# Mutating a nanobody against an EthD family reductase

The target is an EthD family reductase from Actinomycetes, possibly a single domain of it.

Target sequence: MYDIFVLYQRPEDQEDFDKHYRTVHAPLVEAMPLVREFTWGPVAGAGDGTPYLVARMTYATQDDAERSLSSPEGQAAVADLGSFAGAGVLILNSVRTSTWQR

Starting nanobody, numbered sequentially along the chain: QVQLVEYGGGSVQAGGYLRLSCVASGSISSIFTMGWYRQAPGKERELVASIFYNGGIIYADSVKGRFTISRDNAKNTVYLQMNSLKPEDTAVYYCAALVSSPLLWFYWGQGTQVTVSS

Structure prediction before any mutation:
């Protein structure tokens, strides 16, 4: 499995950020091809320098993730980051090893 | 660190034109996307145009046919040619880029004012 994590820094206007994310950004991500799972939520333990919100997109392979991001839908989702994520955003790609599942 | 600096803002009458540029400088491994966003008083920031490393381009519907985005990869620079300007195009225009160095971060410029008089 191949995960993309998106870590959002704390915005000045949290209410505005949350509304845009829920009503605009999340639907754009949901339109992206090849995504196996999409989850997002607030980061626990709000300290200085702690991200505000974390999202995870899961793909079967790195190639699927690259195809998804280069699609028209993926480009729309990435471009939307500039509309609401002005406090900062970090994107991390990870090859996930599964060892145990209940 | 990466810095984005916008150039080319100003005042123009309706029907006129302006050309914006945005220069990215600093520790840059690669640029995934660069684009233009705008915010008018009392409105949300909105995408105007974005150009991707693979040549993909997105325009907002409100600017299609009037604005053209282009880039110069040798200079890490993106341009926005704004033709047939309307009073509703009045806003602060921000450059933004998703840059690898080596982690992917989204950077924003400080903005440049565009004012279109009727």
């Amino acid at each position: 499995m191949y995960d993309i994590f998106v870590l959002y820094q704390r915005p000045e206007d949290q209410e505005d950020f949350d509304k845009h994310y829920r009503t605009v950004h999340a639907p754009l991500v949901e339109a992206m091809p090849l995504v196996r799972e999409f989850t997002w939520g607030p980061v626990a333990g709000a300290g200085d320098g702690t991200p505000y919100l974390v999202a995870r997109m899961t793909y079967a392979t790195q190639d699927d993730a690259e195809r998804s991001l280069s699609s028209p839908e993926g480009q729309a989702a990435v471009a939307d980051l500039g509309s609401f994520a002005g406090a900062g955003v970090l994107i991390l790609n990870s090859v996930r090893t599964s060892t145990w599942q209940r | 660190q990466v810095q984005l600096v916008e150039y080319g803002g100003g005042s123009v009458q309706a029907g006129g034109y302006l050309r914006l540029s945005c220069v990215a400088s600093g520790s840059i491994s690669s640029i995934f996307t660069m684009g233009w966003y705008r915010q008018a008083p009392g409105k949300e920031r909105e995408l105007v145009a974005s150009i991707f490393y693979n040549g993909g381009i997105i325009y907002a519907d409100s600017v299609k046919g009037r604005f053209t985005i282009s880039r110069d990869n040798a200079k890490n620079t993106v341009y926005l040619q704004m033709n047939s300007l309307k009073p509703e195009d009045t806003a602060v225009y921000y450059c933004a880029a998703l840059v690898s160095s080596p982690l992917l971060w989204f950077y924003w410029g400080q903005g440049t004012q565009v004012t279109v008089s009727s």

However plausible they look, the structures and binding effects described here are all predictions, not measurements.

## 1. Tyr53 to Asn

The nanobody's Tyr53, in CDR2, only grazes the target's Ser70. What happens when it becomes Asn?

The modelled interface improves, and this becomes the working design. Asn53 makes no lasting contact with the target, so no new interaction explains the gain. The large ring was apparently dispensable.

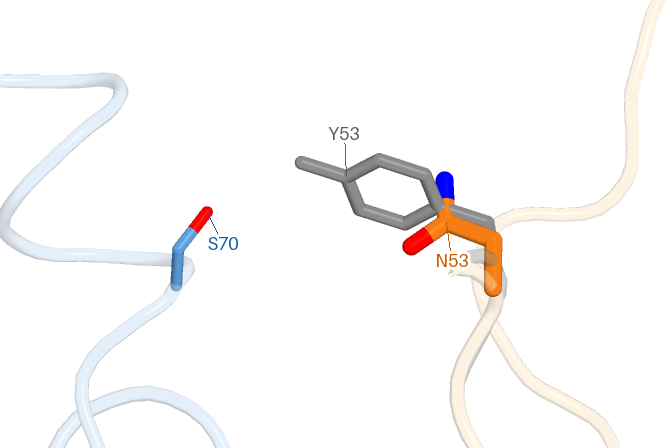
Tyr53 to Asn near Ser70, with the old side chain gray, the new one orange and the target's residues blue. The close-ups each come from a single predicted structure, whose polar contacts are dashed; the text counts only contacts that most of the models share.

## 2. Gly56 to Thr

Gly56, also in CDR2, brushes the target's Gln75. How does Thr fare in its place?

Predicted binding is reduced, so Gly stays. Thr56 rests against Gln75, and the nanobody's Leu103 reaches the target's Leu92, but the hydrogen bond from the nanobody's Asn54 to Gln75 disappears. Glycine allows backbone shapes that other residues resist, and the loop may need that freedom.

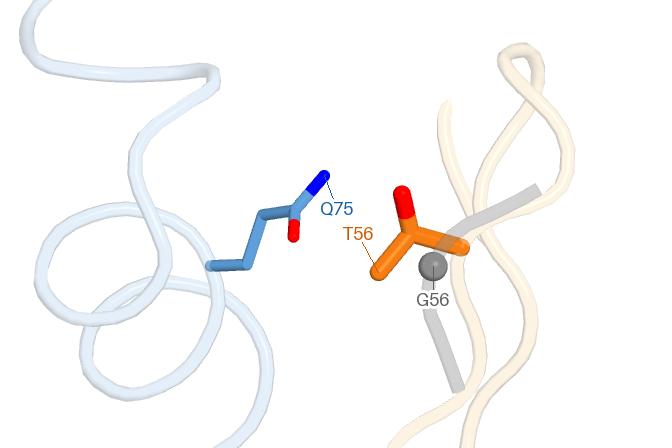
Gly56 to Thr, shown with the target's Gln75.

## 3. Phe52 to Ile

Phe52 in CDR2 lies against Gln75 and Val78 on a target helix. What does a mutation to Ile, smaller but still hydrophobic, do?

The modelled interface deteriorates. Ile52 keeps Gln75 but no longer reaches Val78, and Asn54 loses its hydrogen bond, although the nanobody's Ile58 picks up the target's Ala76. The length and flat face of the ring probably matter as well as its hydrophobicity.

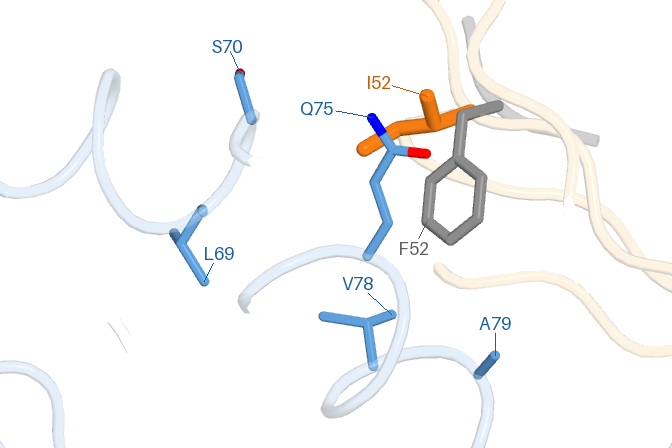
Phe52 to Ile, with target residues including Gln75, Val78 and Ala79.

## 4. Phe106 to His

Phe106 in CDR3 nestles against the target's Leu81, Gly82 and Val89, and its backbone hydrogen-bonds to that of Val89. How does the site respond to His?

Predicted binding is sharply reduced. His106 retains the backbone bond and touches Leu81 and Val89, but loses Gly82. The nanobody's Glu44 is no longer close to the like-charged target residue Asp16, yet that does not rescue the design. A smaller, more polar ring likely suits this nonpolar patch poorly.

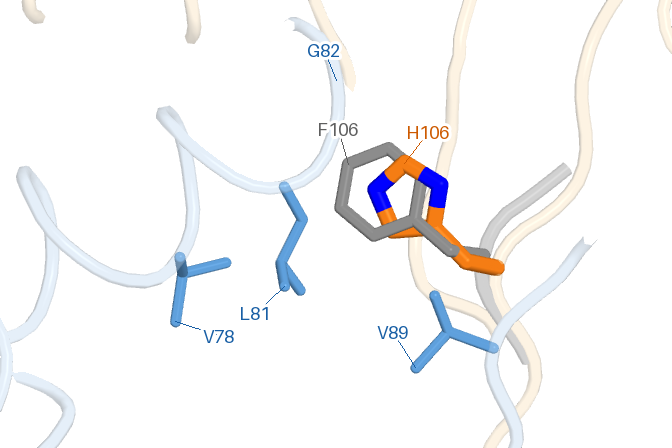
Phe106 to His among the target's Val78, Leu81, Gly82 and Val89.

## 5. Phe52 to Pro

The working design still has Phe52 spanning the target's Gln75 and Val78. What if it becomes Pro?

The modelled interface deteriorates badly. Pro52 touches only Gln75, and the Asn54 hydrogen bond is lost, while Leu103 gains the target's Leu92. As with Ile, the missing reach to Val78 is a likely cost, and proline's constrained backbone may also distort CDR2.

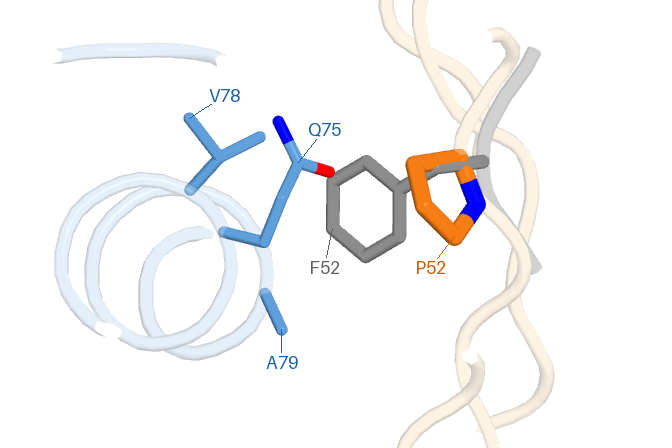
Phe52 to Pro beside the target's Gln75, Val78 and Ala79.

## 6. Gly56 to Ile and Leu103 to Phe

Gly56 skims the target's Gln75, while Leu103 in CDR3 leans on Leu90 in a target strand. What comes of putting Ile at 56 and Phe at 103 together?

Predicted binding is greatly reduced, and the nanobody cannot be placed reliably on the target. Ile branches close to the backbone, as Thr does, so it may trouble position 56 in the same way. The effect of Phe103 cannot be separated from it.

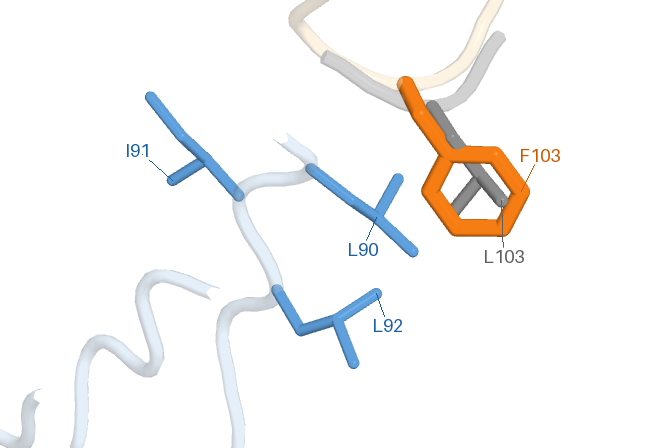
Leu103 to Phe, with the target's Leu90, Ile91 and Leu92.

## 7. Leu98 to Ser

Leu98 in CDR3 makes a hydrophobic contact with the target's Ile91. Where does a mutation to Ser lead?

It leads to a severe deterioration of the modelled interface, with no dependable binding arrangement left to inspect. Ser is short and polar, so it would probably leave a gap beside Ile91 where Leu supplies nonpolar surface.

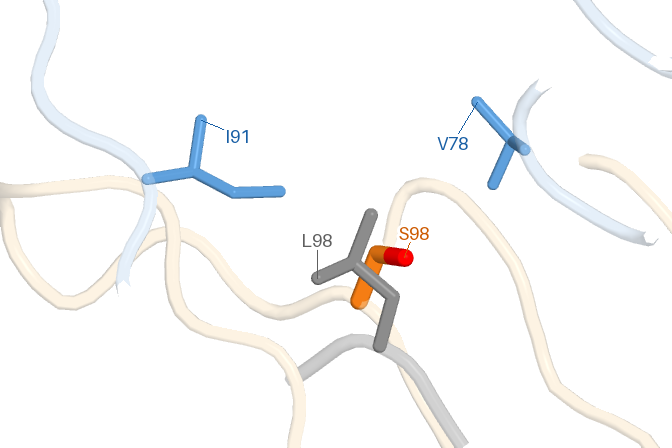
Leu98 to Ser near the target's Val78 and Ile91.

## 8. Ser50 to Lys and Ile58 to Leu

In CDR2, Ser50 lightly touches the target's Ala79, and Ile58 sits against Gln75. How does the design do with Lys at 50 and Leu at 58?

Predicted binding is heavily reduced, and the position of the nanobody becomes uncertain. A long, charged Lys may be hard to accommodate beside Ala79. Leu also differs in shape from Ile, however, so either mutation could be responsible.

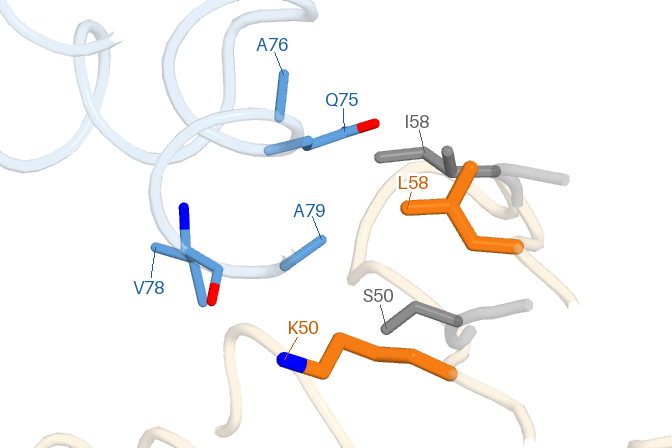
Ser50 to Lys and Ile58 to Leu, with the target's Gln75, Ala76, Val78 and Ala79.

## 9. Phe106 to Arg

Phe106 covers the target's Leu81, Gly82 and Val89, and bonds to Val89 through its backbone. What is the effect of Arg here?

The modelled interface deteriorates greatly, and no trustworthy complex emerges. Arg would bring a positive charge to a largely nonpolar surface. Together with His, this suggests that the site prefers a large, uncharged ring.

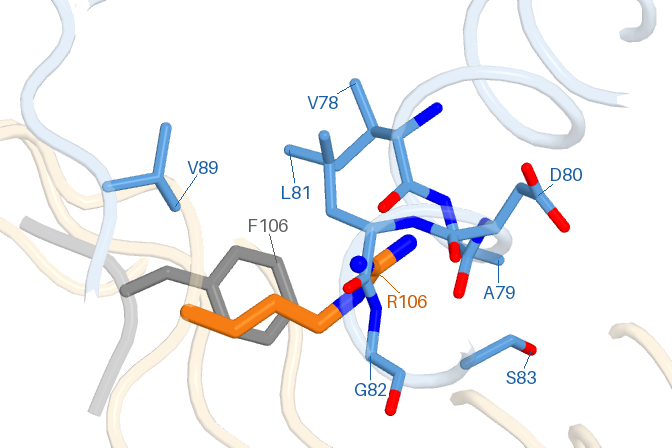
Phe106 to Arg, laid onto the earlier design's pose, with target residues including Leu81, Gly82 and Val89.

## 10. Phe52 to Thr

Phe52 remains in contact with the target's Gln75 and Val78. How does small, polar Thr compare?

Predicted binding is much reduced. Thr52 meets only Gln75. Ile58 gains the target's Ala76, but Asn54 loses its hydrogen bond and the framework's Trp108 loses the target's Ala85. Ile, Pro and Thr all give up Val78 and the Asn54 bond, which suggests that Phe both covers the helix and helps position its own loop.

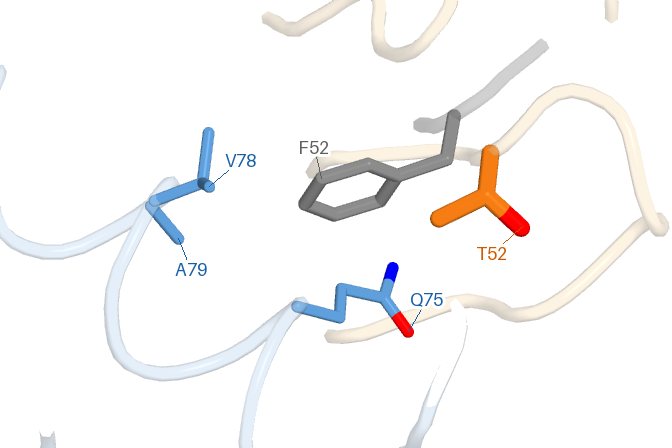
Phe52 to Thr facing the target's Gln75, Val78 and Ala79.

## 11. Trp105 to Lys

Trp105 in CDR3 lies over Val89 and Leu90 on the target strand. What follows when it is mutated to Lys?

The modelled interface improves, and Lys105 joins Asn53 in the working design. It keeps the Leu90 contact and gives up Val89, which by itself does not explain a gain. The position may be fairly exposed, letting the hydrocarbon part of Lys touch Leu90 while its charge stays in water.

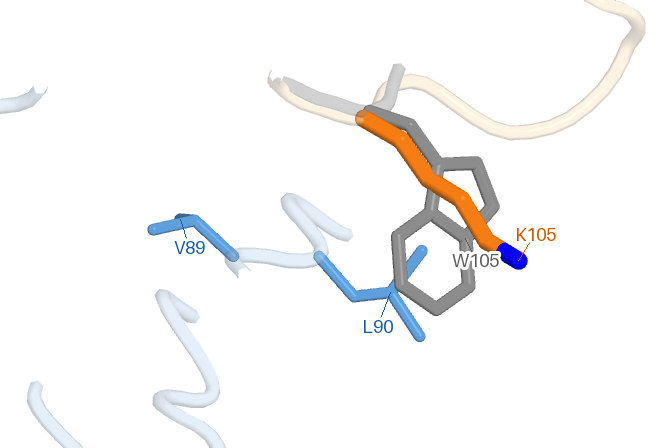
Trp105 to Lys beside the target's Val89 and Leu90.

## 12. Gly56 to Asn and Ile58 to Lys

Gly56 has only a glancing contact with the target's Gln75, and Ile58 now rests on Gln75 and Ala76. What do Asn at 56 and Lys at 58 do together?

Predicted binding is strongly reduced. Asn56 lies against Gln75 and hydrogen-bonds to it, but Lys58 merely brushes Ala79. Farther away, Phe106 loses its packing with the target's Gly82 and Val89, and Trp108 loses its hydrogen bond to the Gly82 backbone. The pair may shift the whole nanobody, at a cost the new bond cannot repay.

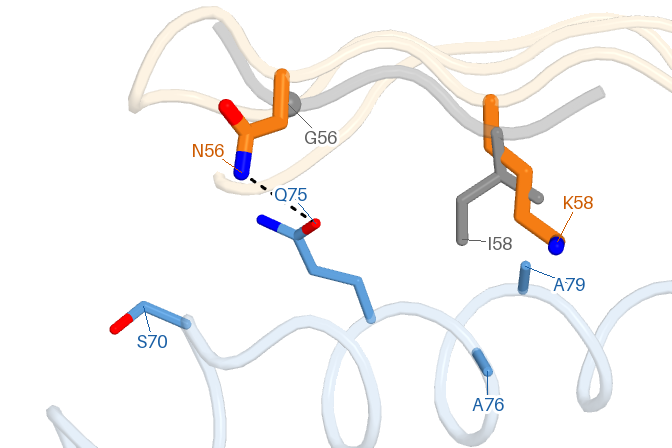
Gly56 to Asn and Ile58 to Lys, with the target's Ser70, Gln75, Ala76 and Ala79.

## 13. Leu98 to Phe

Leu98 still sits against the target's Ile91. How is the larger hydrophobic side chain of Phe received?

The modelled interface deteriorates drastically, leaving the nanobody without a convincing placement. With both Ser and Phe faring poorly, the position appears to need a close fit: enough nonpolar bulk to meet Ile91, but not a rigid ring that could crowd it.

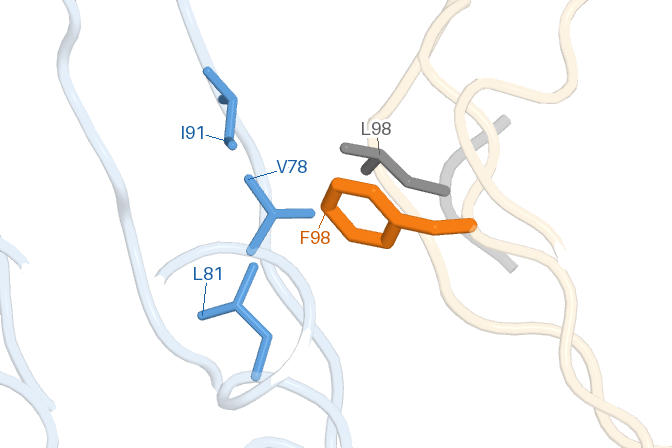
Leu98 to Phe near the target's Val78, Leu81 and Ile91.

## 14. Ser50 to Asp

Ser50 just reaches the target's Ala79. What changes if it alone is mutated to Asp?

Predicted binding is reduced by a wide margin. Asp50 still only grazes Ala79, but the framework's Tyr37 stops packing against that residue. Trp108 also loses its bond to the target's Gly82 and its contact with Ala85. A partly buried charge may unsettle these neighbors, which would also fit the design containing Lys50.

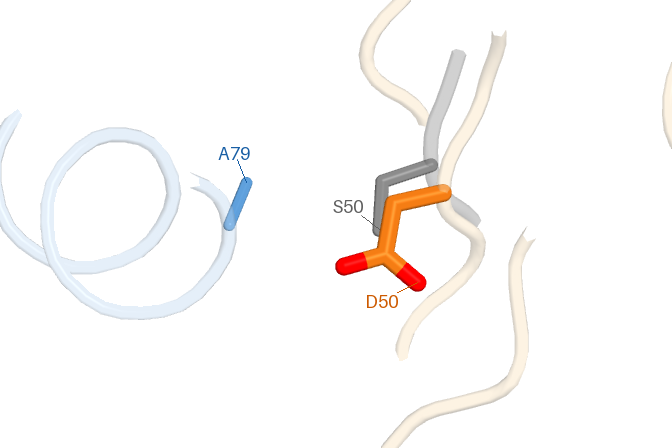
Ser50 to Asp next to the target's Ala79.

## 15. Phe32 to Trp

Phe32 in CDR1 touches the target's Val78 in the starting design, but has no consistent partner in the working design. What does Trp make of this position?

The modelled interface deteriorates. Trp32 makes slight contact with the target's Leu69, and Asn54 gains a hydrogen bond to the backbone of the target's Ser70. These additions do not account for the decline, though the larger ring may disturb the nearby loops.

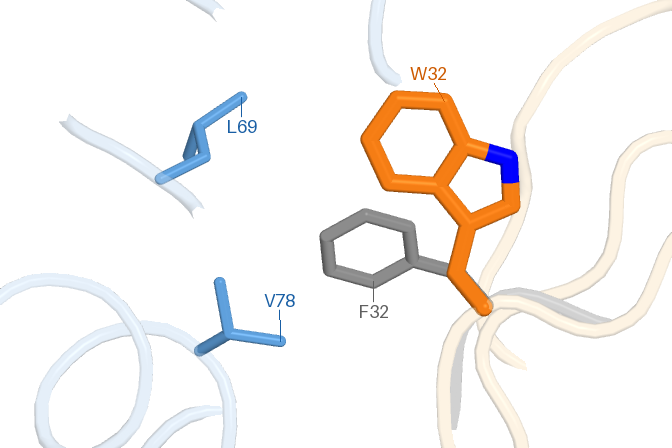
Phe32 to Trp, with the target's Leu69 and Val78.

## 16. Ile58 to Val and Ser101 to Gly

Ile58 contacts the target's Gln75 and Ala76, whereas Ser101 in CDR3 has no regular contact. What results from shortening both, to Val and Gly respectively?

Predicted binding is reduced. Val58 trades Ala76 for Ala79, Gly101 stays clear of the target, and Leu103 gains Leu92. Meanwhile Tyr37 loses its packing with Ala79, and Phe106 loses both Gly82 and its backbone bond to Val89. The nanobody seems to sit differently, though neither mutation can be singled out.

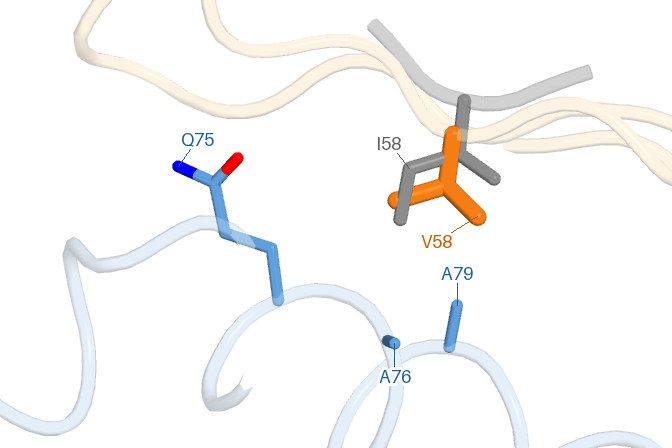
Ile58 to Val beside the target's Gln75, Ala76 and Ala79.

## 17. Phe32 to Ile and Ile58 to Val

Phe32 holds no lasting contact, and Ile58 lies against the target's Gln75 and Ala76. How does Val at 58 fare when paired with Ile at 32?

The modelled interface deteriorates. Ile32 finds no partner, while Val58 touches Gln75, Ala76 and Ala79. Tyr37 again loses its packing with Ala79, Leu98 loses the target's Ile91, and the nanobody's Leu104 loses its backbone bond to Ile91. Both Val58 designs weaken the pairing with the strand, which casts suspicion on Val without isolating it.

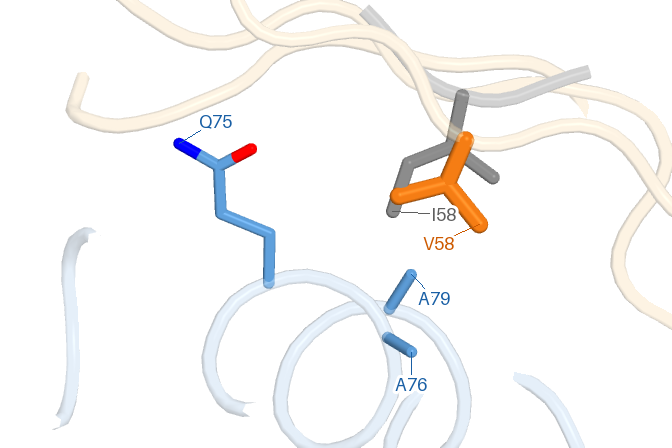
Ile58 to Val, shown with the target's Gln75, Ala76 and Ala79.

## 18. Lys105 to Ala and Phe106 to Tyr

Lys105 leans on the target's Leu90. Phe106 sits against Leu81, Gly82 and Val89, with its backbone bond to Val89. What happens with Ala at 105 and Tyr at 106?

Predicted binding is improved, and both mutations enter the working design. Ala105 only skims Val89 and Leu90. Tyr106 keeps everything Phe had and adds a hydrogen bond to the backbone of the target's Val78, presumably through its hydroxyl. That bond is an appealing explanation, but Ala105 may contribute too.

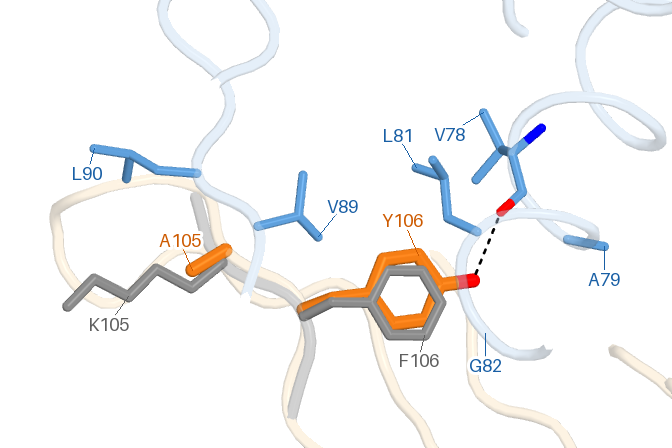
Lys105 to Ala and Phe106 to Tyr, with target residues including Val78, Leu81, Val89 and Leu90.

## 19. Ser30 to Arg

Ser30 in CDR1 makes no consistent contact with the target. What does a long, positively charged Arg do there?

Predicted binding is essentially unchanged, and the working design keeps Ser. Arg30 finds no partner either, probably because this position lies outside the interface.

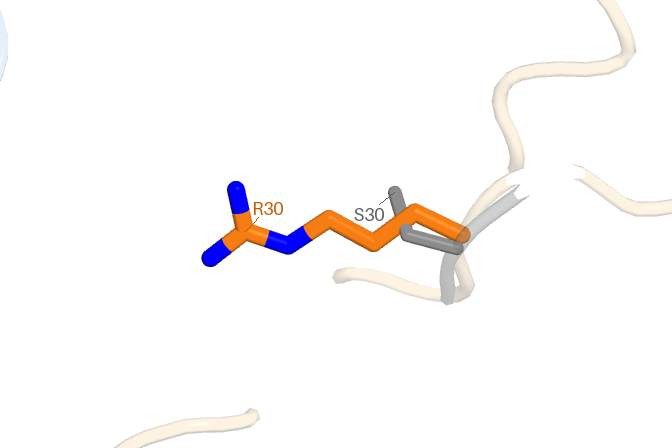
Ser30 to Arg, with no target residue close enough to be drawn.

## What this target wants

The best design overall is design 18, which differs from the start by Tyr53 to Asn, Trp105 to Ala and Phe106 to Tyr. Its predicted binding is greatly improved over the start, and its interface is modelled with confidence.

Final sequence: QVQLVEYGGGSVQAGGYLRLSCVASGSISSIFTMGWYRQAPGKERELVASIFNNGGIIYADSVKGRFTISRDNAKNTVYLQMNSLKPEDTAVYYCAALVSSPLLAYYWGQGTQVTVSS

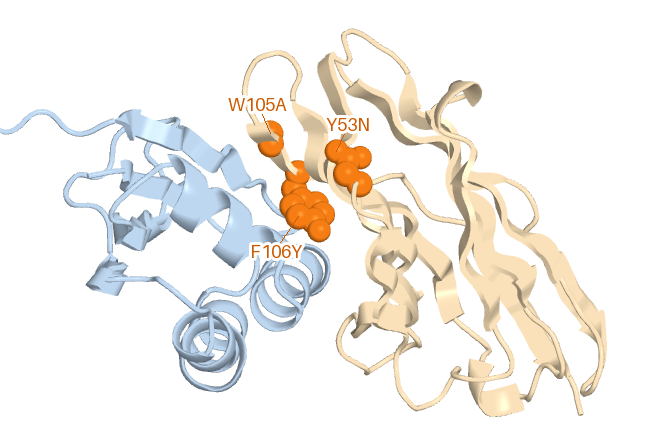
The final complex, with the target pale blue, the nanobody pale orange and the side chains that differ from the start as orange spheres.

The predictions favor a nanobody that holds both the target's helical surface from Gln75 to Ser83 and its strand from Val89 to Ile91. Along the strand, CDR3 residues 104 and 106 supply backbone hydrogen bonds, Leu103 meets Leu90, and Leu98 fits against Ile91. Position 106 does best with a large, uncharged ring, here a Tyr that also bonds to the target's Val78.

On the helix, the predictions favor Phe52 for its reach to Val78, with Asn54 bonded to Gln75, Ile kept at 58, Gly at 56 and a small, neutral Ser at 50. The framework's Tyr37, Leu47 and Trp108, never mutated here, complete the contact around the target's Ala79 and Gly82.

Large aromatic side chains appear unnecessary at 53 and 105. The mutations to avoid, by these predictions, are smaller residues at 52, Ser or Phe at 98, His or Arg at 106, a charge at 50, and Trp at 32, along with CDR2 changes that gain a local contact while loosening the hold elsewhere.